An antibody Fv on the UPF0145 protein SAMN05878443_0953, one change at a time

The target is UPF0145 protein SAMN05878443_0953 from Carnobacterium; the sequence shown may be one domain of it. The binder is an antibody Fv, with a heavy chain (HC) and a light chain (LC).

Target sequence: MIVTTTESIENFGISSYEGIVFGEVISGINLVKDNDAGLLNKIDERYQKYENILSDSRGVVLEEMKLKAAELGADAIVGVKMDYETLGSDNGMIIVTCSGTAVKVKTFM

Starting design: VH: EVQLVESGGGLVKPGGSLKLSCTASGFTFDEYDMSWVRQTPEKRLEWVAFINDDGSNKYYPDTVKGRFTISRDNAENTLYLQMSSLKSEDTAIYYCARHESPFLKYWGLGTTLTVSS VL: DIQMTQSPSSLSASLGGRVTITCKASQDVIEALAWYQHKPGKGPRLLIHYADTLLPGIPSRFSGSGSGRDYSFSISNLEPEDVATYYCLQVYKGLSFGAGTKLELK

The two are predicted to dock like this:
Amino acid sequence: MIVTTTESIENFGISSYEGIVFGEVISGINLVKDNDAGLLNKIDERYQKYENILSDSRGVVLEEMKLKAAELGADAIVGVKMDYETLGSDNGMIIVTCSGTAVKVKTFM
Amino acid sequence: EVQLVESGGGLVKPGGSLKLSCTASGFTFDEYDMSWVRQTPEKRLEWVAFINDDGSNKYYPDTVKGRFTISRDNAENTLYLQMSSLKSEDTAIYYCARHESPFLKYWGLGTTLTVSS
Amino acid sequence: DIQMTQSPSSLSASLGGRVTITCKASQDVIEALAWYQHKPGKGPRLLIHYADTLLPGIPSRFSGSGSGRDYSFSISNLEPEDVATYYCLQVYKGLSFGAGTKLELK
Repeated sequence: MIVTTTESIENFGISSYEGIVFGEVISGINLVKDNDAGLLNKIDERYQKYENILSDSRGVVLEEMKLKAAELGADAIVGVKMDYETLGSDNGMIIVTCSGTAVKVKTFM
Repeated sequence: EVQLVESGGGLVKPGGSLKLSCTASGFTFDEYDMSWVRQTPEKRLEWVAFINDDGSNKYYPDTVKGRFTISRDNAENTLYLQMSSLKSEDTAIYYCARHESPFLKYWGLGTTLTVSS
Repeated sequence: DIQMTQSPSSLSASLGGRVTITCKASQDVIEALAWYQHKPGKGPRLLIHYADTLLPGIPSRFSGSGSGRDYSFSISNLEPEDVATYYCLQVYKGLSFGAGTKLELK
């Protein structure tokens, strides 16, 4: 499955538009606070955990979106956009979403 | 059953010309883009020509541009390759192939061109 | 023009074994890449398209992976019928084949 953030694919033509596809995931994160001064040495571990959650979440939403596009018979997804939001009154959750347009493509178009 | 049958190969002297044909059956020929691909004696595969479904767009690699012309007759379900100014490097088995765009899925068995003094 | 560097040029392996073939593109081909099996006297057989997607009827012991410029093709549980030459093909910008890999059984 070809996936791109651009609205077109250089050297390919879009032969048909199969529909809009999405992926989303909500994950808990522990960025609210630590009041314990002894946790300063753990700040790097907390950032690494947060980065791992973001990386994993991007993978999950991209795979979900590709599966939906494949169900539509598409060859590619164009105009892919990723969005990130914190949720909850304490920002204890993150939602990662992606959207794109599922298309069929032809060479030399 | 999709079938592609190439013909017209043979022995030609350098500088000569030859026209290959490919007869298609088992599918609606005018709905599909087509290519010619050759296999050299060194077993390399080389794309040599592309034509779209109605014949309005044609593409060639630089190695054959100006010497080879792809064409199609959709009424006769036939693809052609007109080759001129032939060189020894053009010696190969020539395959007719149908695009399942963007890729090549169905191929013929090939026809052999030998360019030799 | 996109060049495909296929490695190795030949392989020898045992029945039931596993082999891996690689193709490196001179520029990003955005997974517009296929793998073919070619036996003498026949046209090439399309095994995998879009880098990792098996065609209907192709055994699951064939696999593909990769992105960008770097692609891999593997055959597990080798069978006698797998003796062939294998080619990658990029279709992103023109059509360019790798040089081929001849697979033999020990």

Numbering runs sequentially along each chain as shown, not by an antibody scheme. In the starting design, the antibody sits on two target loops, one with I9, E10, N11 and F12 and one with T107 and F108, plus I2 near the start of the chain and the strand residues D75 and K106. HC W47, F50 and Y59 gather around F108, joined by LC L95. HC D33 forms a salt bridge with K106, and LC Y50 lies against I2 and D75. Every structure and every verdict on binding here is a structure prediction model's reasonable guess; nothing has been measured.

Each mutant is built from the working design, meaning the best one so far, and compared with it.

1. The first change is LC V91A, in CDR-L3. V91 sits in the middle of the interface but makes only slight contact with the target's F12 and T107. The model suggests that LC V91A leaves affinity for the target lower than before, so the working design stays as it is. The mutant has no reliably placed interface, so A91 has no contacts to read. Alanine is smaller than valine and may fill the space less well, but such light contacts don't really explain the loss.

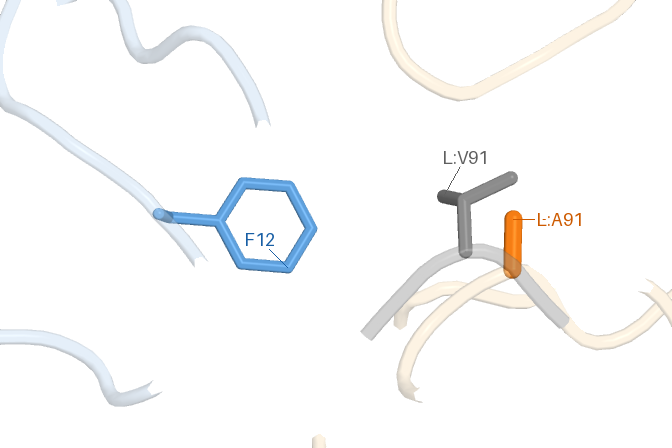
Close-up of LC V91A beside the target's F12, with the old side chain in gray, the new one in orange and the target residue in blue. The close-ups each come from a single predicted structure, whose polar contacts are dashed; only those that persist from model to model count as bonds in the text.

2. Next comes a pair, HC S101T + LC A32I. S101, in CDR-H3, touches K106 and its side chain hydrogen-bonds to the backbone of T107. A32, in CDR-L1, rests on F12. With both changes, the overall complex seems far more loosely bound, by the model's estimate, and neither is kept. The predicted docking is no longer trustworthy for either residue. Both new side chains are bulkier than the old, so crowding is a plausible cause, though the pair can't say which change matters more.

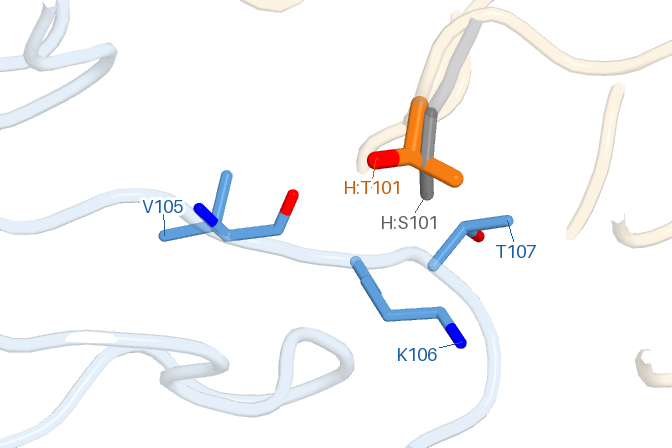
Close-up of HC S101T laid onto the earlier design's pose, with the target's V105, K106 and T107.

3. HC F50L changes a CDR-H2 residue whose aromatic ring lies against T107 and F108. Flag on HC F50L: possible affinity loss, and a large one in the prediction. The working design keeps F50. The model finds no dependable position for L50 at the interface. Leucine is still hydrophobic but has no aromatic ring, which suggests that grease alone is not enough next to F108.

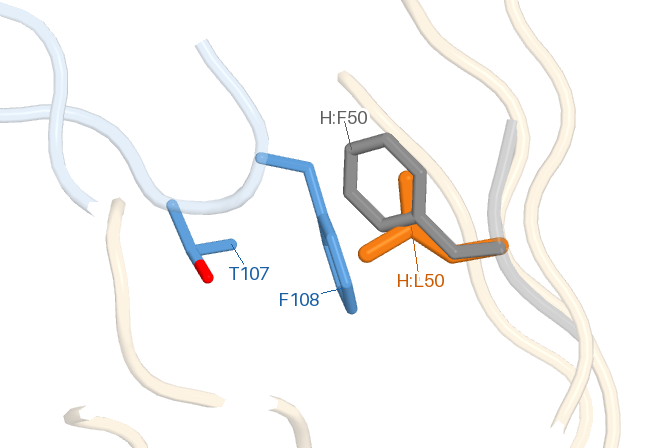
Close-up of HC F50L laid onto the earlier design's pose, with the target's T107 and F108.

4. LC K93N is a change in CDR-L3, where K93 lies against the target's N11. Binding to the target after LC K93N: unchanged, tentatively, as the model sees it. The change is not carried forward. N93 keeps the contact with N11. The lysine's charge has no listed partner on the target, which probably explains why losing it costs so little.

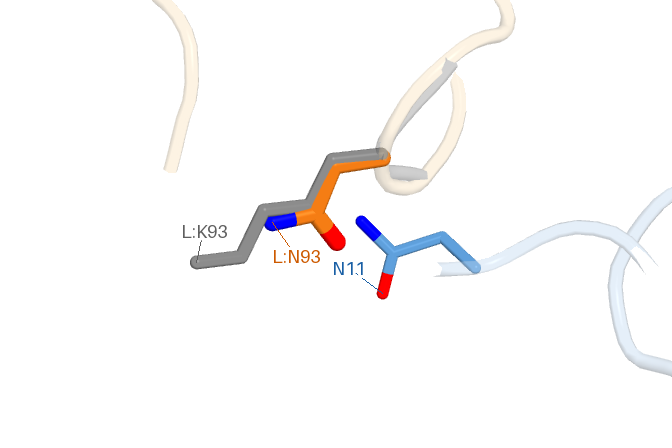
Close-up of LC K93N with the target's N11.

5. Two CDR-L3 changes come together in LC Y92L + LC L95Y. Y92 covers I9 and E10, while L95 leans on F108. In our computational screen, the pair is predicted to weaken binding severely, and the working design is unchanged. Neither new residue has a contact that can be trusted. Position 92 loses an aromatic ring and a hydroxyl as position 95 gains them, and this mutant can't separate the two effects.

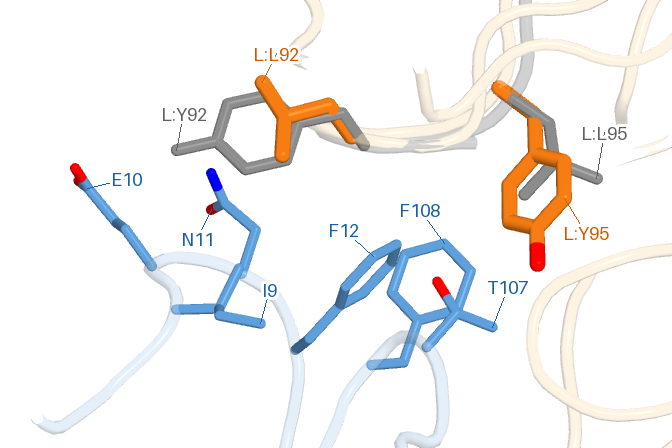
Close-up of LC Y92L + LC L95Y laid onto the earlier design's pose, with the target's I9, E10, N11, F12, T107 and F108.

6. LC V91N returns to the valine that lightly meets F12 and T107, this time with a polar side chain of similar size. With the working design as reference, the predicted affinity of the binder for the target following LC V91N decreases sharply. V91 stays. Again the model can't place the interface with confidence. Asparagine's polarity may sit poorly in a spot that held a hydrophobic residue, but the contacts alone don't account for so large a drop.

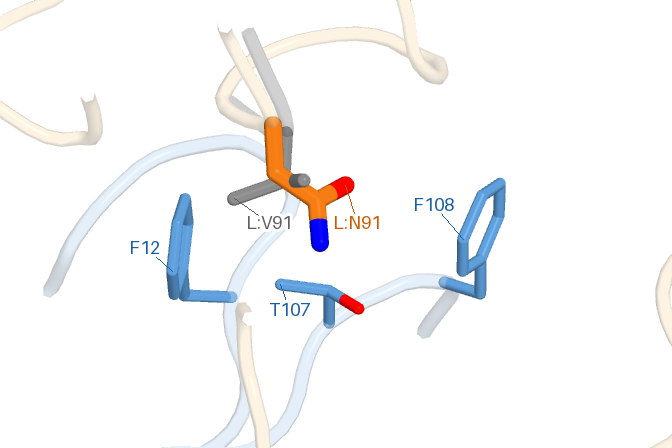
Close-up of LC V91N with the target's F12, T107 and F108.

7. LC Y50N is in CDR-L2, where the tyrosine spreads over I2 and D75. The model suggests that LC Y50N leaves affinity for the target lower than before, and the working design keeps Y50. No firm contacts can be assigned to N50. Asparagine gives up the ring that covered I2, a likely cost if nothing replaces it.

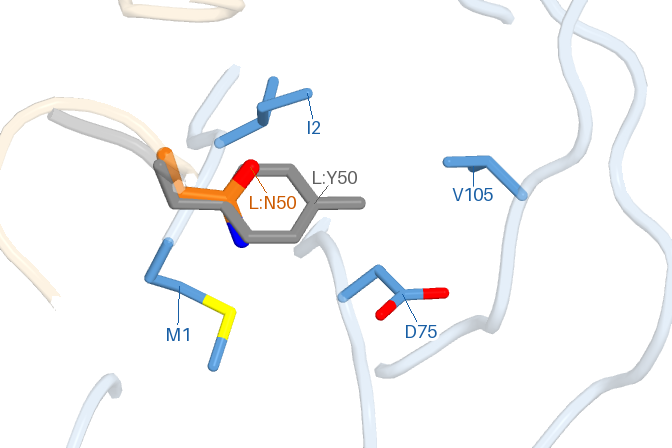
Close-up of LC Y50N laid onto the earlier design's pose, with the target's M1, I2, D75 and V105.

8. HC Y59E + LC L95Y puts changes on both chains around one target residue: Y59, in CDR-H2, and L95 both pack against F108. With the two together, the overall complex seems more tightly bound in the prediction, and both changes enter the working design. E59 still touches F108, Y95 reaches T107 as well as F108, and the side chain of HC N57 gains a hydrogen bond to the backbone of F108. The larger aromatic side chain at LC 95 may help to cover this loop, but the two changes are not separated here.

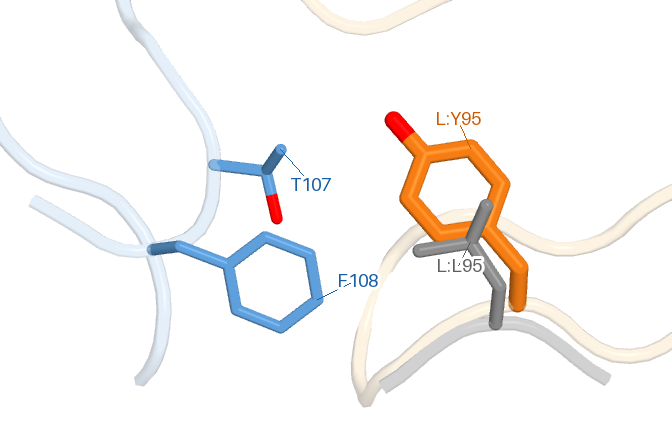
Close-up of LC L95Y with the target's T107 and F108.

9. HC P102I is in CDR-H3, where the proline rests on F12. Flag on HC P102I: possible affinity gain, according to the model. I102 joins the working design. It keeps F12 and adds contacts with V105, K106 and T107. Isoleucine's longer hydrophobic side chain probably covers more of the target than proline does.

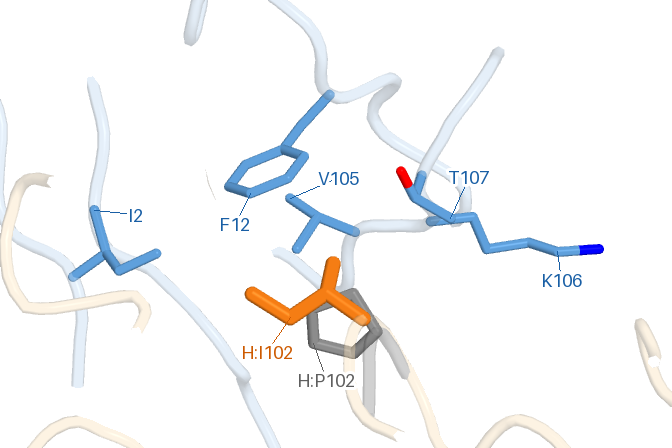
Close-up of HC P102I with the target's I2, F12, V105, K106 and T107.

10. HC D33E lengthens the CDR-H1 acid that forms a salt bridge with K106. Binding to the target after HC D33E: unchanged, tentatively, on the model's reading. The working design keeps D33. E33 holds the salt bridge and also packs along K106. The negative charge is the same in both residues, which is probably why they look interchangeable.

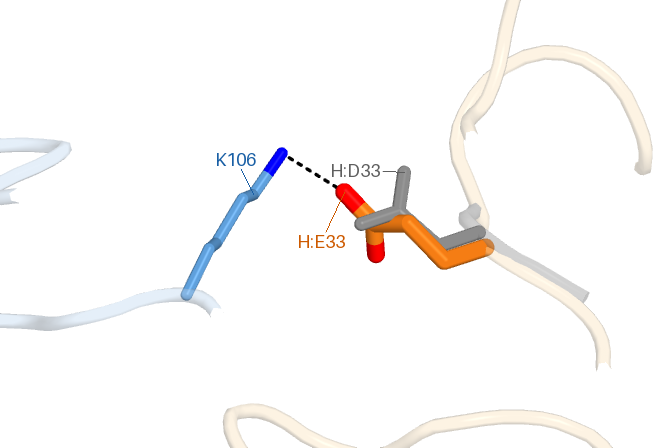
Close-up of HC D33E with the target's K106.

11. HC D33R puts a positive charge where D33 pairs with K106. In our computational screen, HC D33R is predicted to weaken binding by a wide margin, and it is dropped. The side chain of R33 hydrogen-bonds to the backbone of T107, and LC Y95 picks up M109. In exchange, HC W47 and F50 lose F108, and HC D53 loses its own salt bridge with K106. Repulsion between arginine and the target's lysine is the likely trouble.

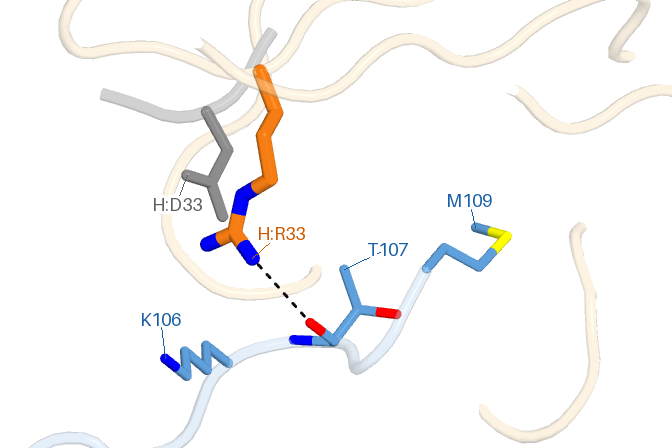
Close-up of HC D33R with the target's K106, T107 and M109.

12. HC E59Y + HC K105R restores the original tyrosine at 59, where the glutamate touches F108, and swaps one positive residue for another in CDR-H3. K105 of the heavy chain has no steady contact with the target. With the working design as reference, the predicted affinity following the two changes decreases. E59 and K105 stay. Y59 now meets M109 instead of F108, as does HC F50. W47 also leaves F108, and N57 loses its hydrogen bond there. R105 is as idle as K105, so position 59 is the likelier source of the loss, though the pair doesn't prove it.

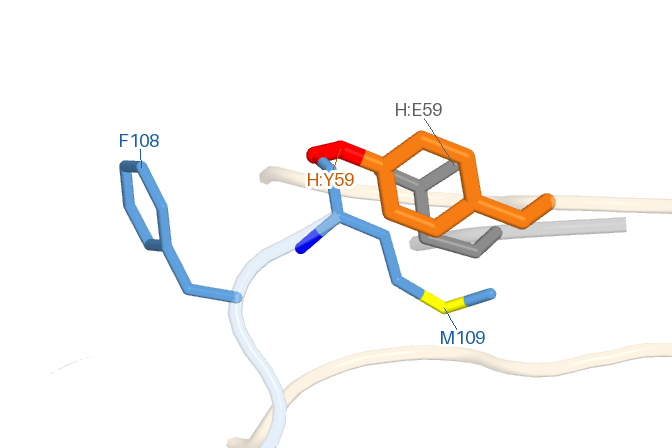
Close-up of HC E59Y with the target's F108 and M109.

13. LC Y50H + LC Y92T changes two light-chain tyrosines. In the working design, Y50 covers M1, I2 and D75, and Y92 packs against F12. The model suggests that the pair leaves affinity for the target about where it was, and neither change is carried forward. H50 keeps all three contacts, and its side chain hydrogen-bonds to the backbone of D75. T92 hydrogen-bonds to N11 through its own backbone, but its contact with F12 is gone. LC E31 gains a salt bridge with K66. The new polar contacts may simply offset the lost aromatic one.

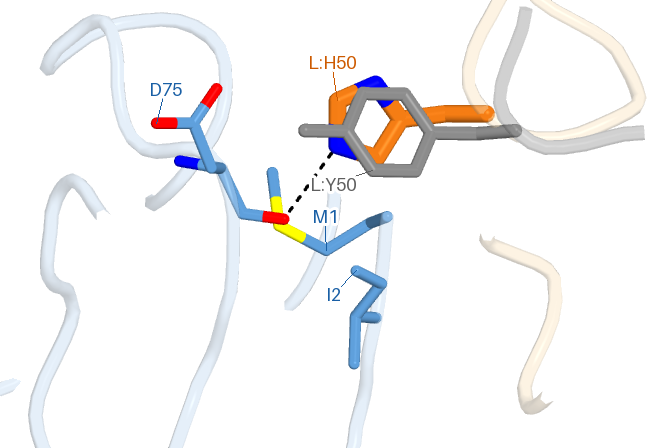
Close-up of LC Y50H with the target's M1, I2 and D75.

14. LC Y50T replaces the same CDR-L2 tyrosine, which packs on M1, I2 and D75, with a small polar residue. With LC Y50T, the overall complex seems more tightly bound, as modelled, and T50 enters the working design. It still touches all three residues and hydrogen-bonds to the backbone of M1 through both its side chain and its own backbone. LC D52 also hydrogen-bonds to the M1 backbone and forms a salt bridge with K66, despite having the like-charged E63 nearby. HC D53 loses its salt bridge with K106. The new polar contacts around M1 plausibly outweigh that loss.

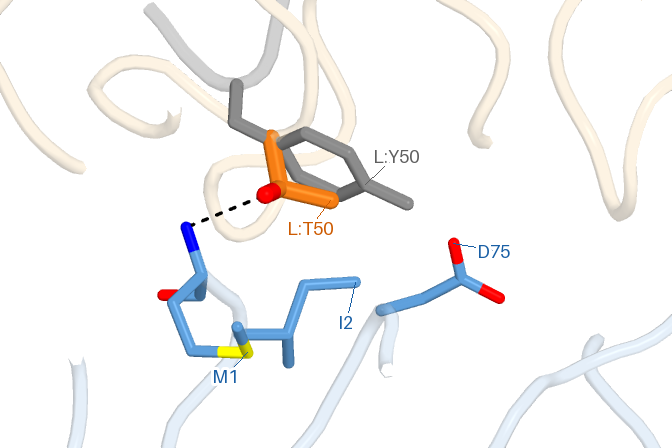
Close-up of LC Y50T with the target's M1, I2 and D75.

15. LC Y92I + LC Y95R removes both CDR-L3 tyrosines. Y92 hydrogen-bonds to N11 and packs on N11 and F12, while Y95 covers T107 and F108. Flag on the pair: possible affinity loss, predicted to be large. Both tyrosines stay. I92 keeps F12 and a hydrogen bond to N11, now from its backbone. R95 hydrogen-bonds to T107 but no longer packs on F108, and HC W47, F50 and E59 lose F108 too. A charged side chain is probably a poor stand-in for an aromatic ring here, though the changes were made together.

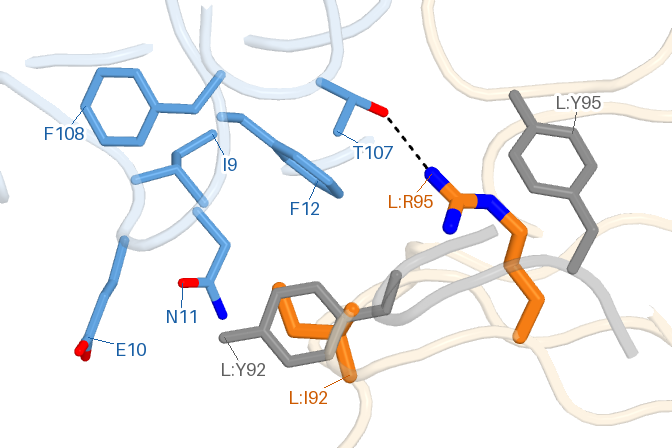
Close-up of LC Y92I + LC Y95R with the target's I9, E10, N11, F12, T107 and F108.

16. LC Y95S tests that position alone, replacing the tyrosine on T107 and F108 with a very small side chain. Binding to the target after LC Y95S: reduced, tentatively, in the model's view. The working design keeps Y95. S95 has no steady contact with the target, HC W47 and F50 again lose F108, and LC Y92 loses its hydrogen bond to N11. Serine is probably too small to cover this loop.

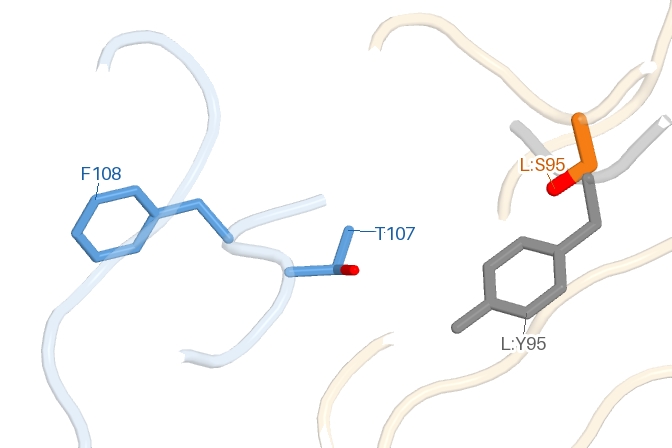
Close-up of LC Y95S with the target's T107 and F108.

The best design overall is the one reached with LC Y50T. It carries HC Y59E, HC P102I, LC Y50T and LC L95Y, and is predicted to bind far better than the starting design.

Final design: VH: EVQLVESGGGLVKPGGSLKLSCTASGFTFDEYDMSWVRQTPEKRLEWVAFINDDGSNKEYPDTVKGRFTISRDNAENTLYLQMSSLKSEDTAIYYCARHESIFLKYWGLGTTLTVSS VL: DIQMTQSPSSLSASLGGRVTITCKASQDVIEALAWYQHKPGKGPRLLIHTADTLLPGIPSRFSGSGSGRDYSFSISNLEPEDVATYYCLQVYKGYSFGAGTKLELK

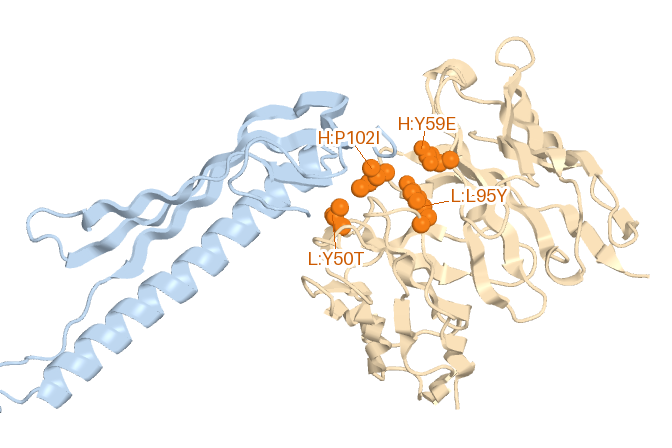
The whole final complex, with the target in pale blue, the binder in pale orange and the side chains that differ from the start as orange spheres.

What this target wants from a binder, as far as the predictions go, is first of all a close fit around F108. They favor aromatic side chains at HC 50 and LC 95: leucine does badly at the first, and serine, tested alone, does worse than tyrosine at the second. HC W47 belongs to the same cluster, though it was never varied. Glutamate at HC 59 looks better than tyrosine, but it was only tested alongside other changes.

Around F12 and the strand beside it, HC 102 favors a branched hydrophobic residue over proline. HC 33 favors an acid, aspartate or glutamate, and arginine should be avoided near K106. That salt bridge is not among the final design's listed contacts, so the charge may matter more than the bond itself.

At the start of the target chain, LC 50 favors a small polar residue that can hydrogen-bond to the M1 backbone. Being polar is not enough, since asparagine did worse than tyrosine in the earlier design. Threonine there goes with LC D52 reaching K66.

LC 91 is best left as valine, even though its contacts don't explain why. LC 93 tolerates the loss of its charge. LC 92 is less certain, because it was only ever changed with a partner, but tyrosine remains the safe choice. Extra bulk at HC 101 and LC 32 is a risk when added together; which of the two is to blame remains open.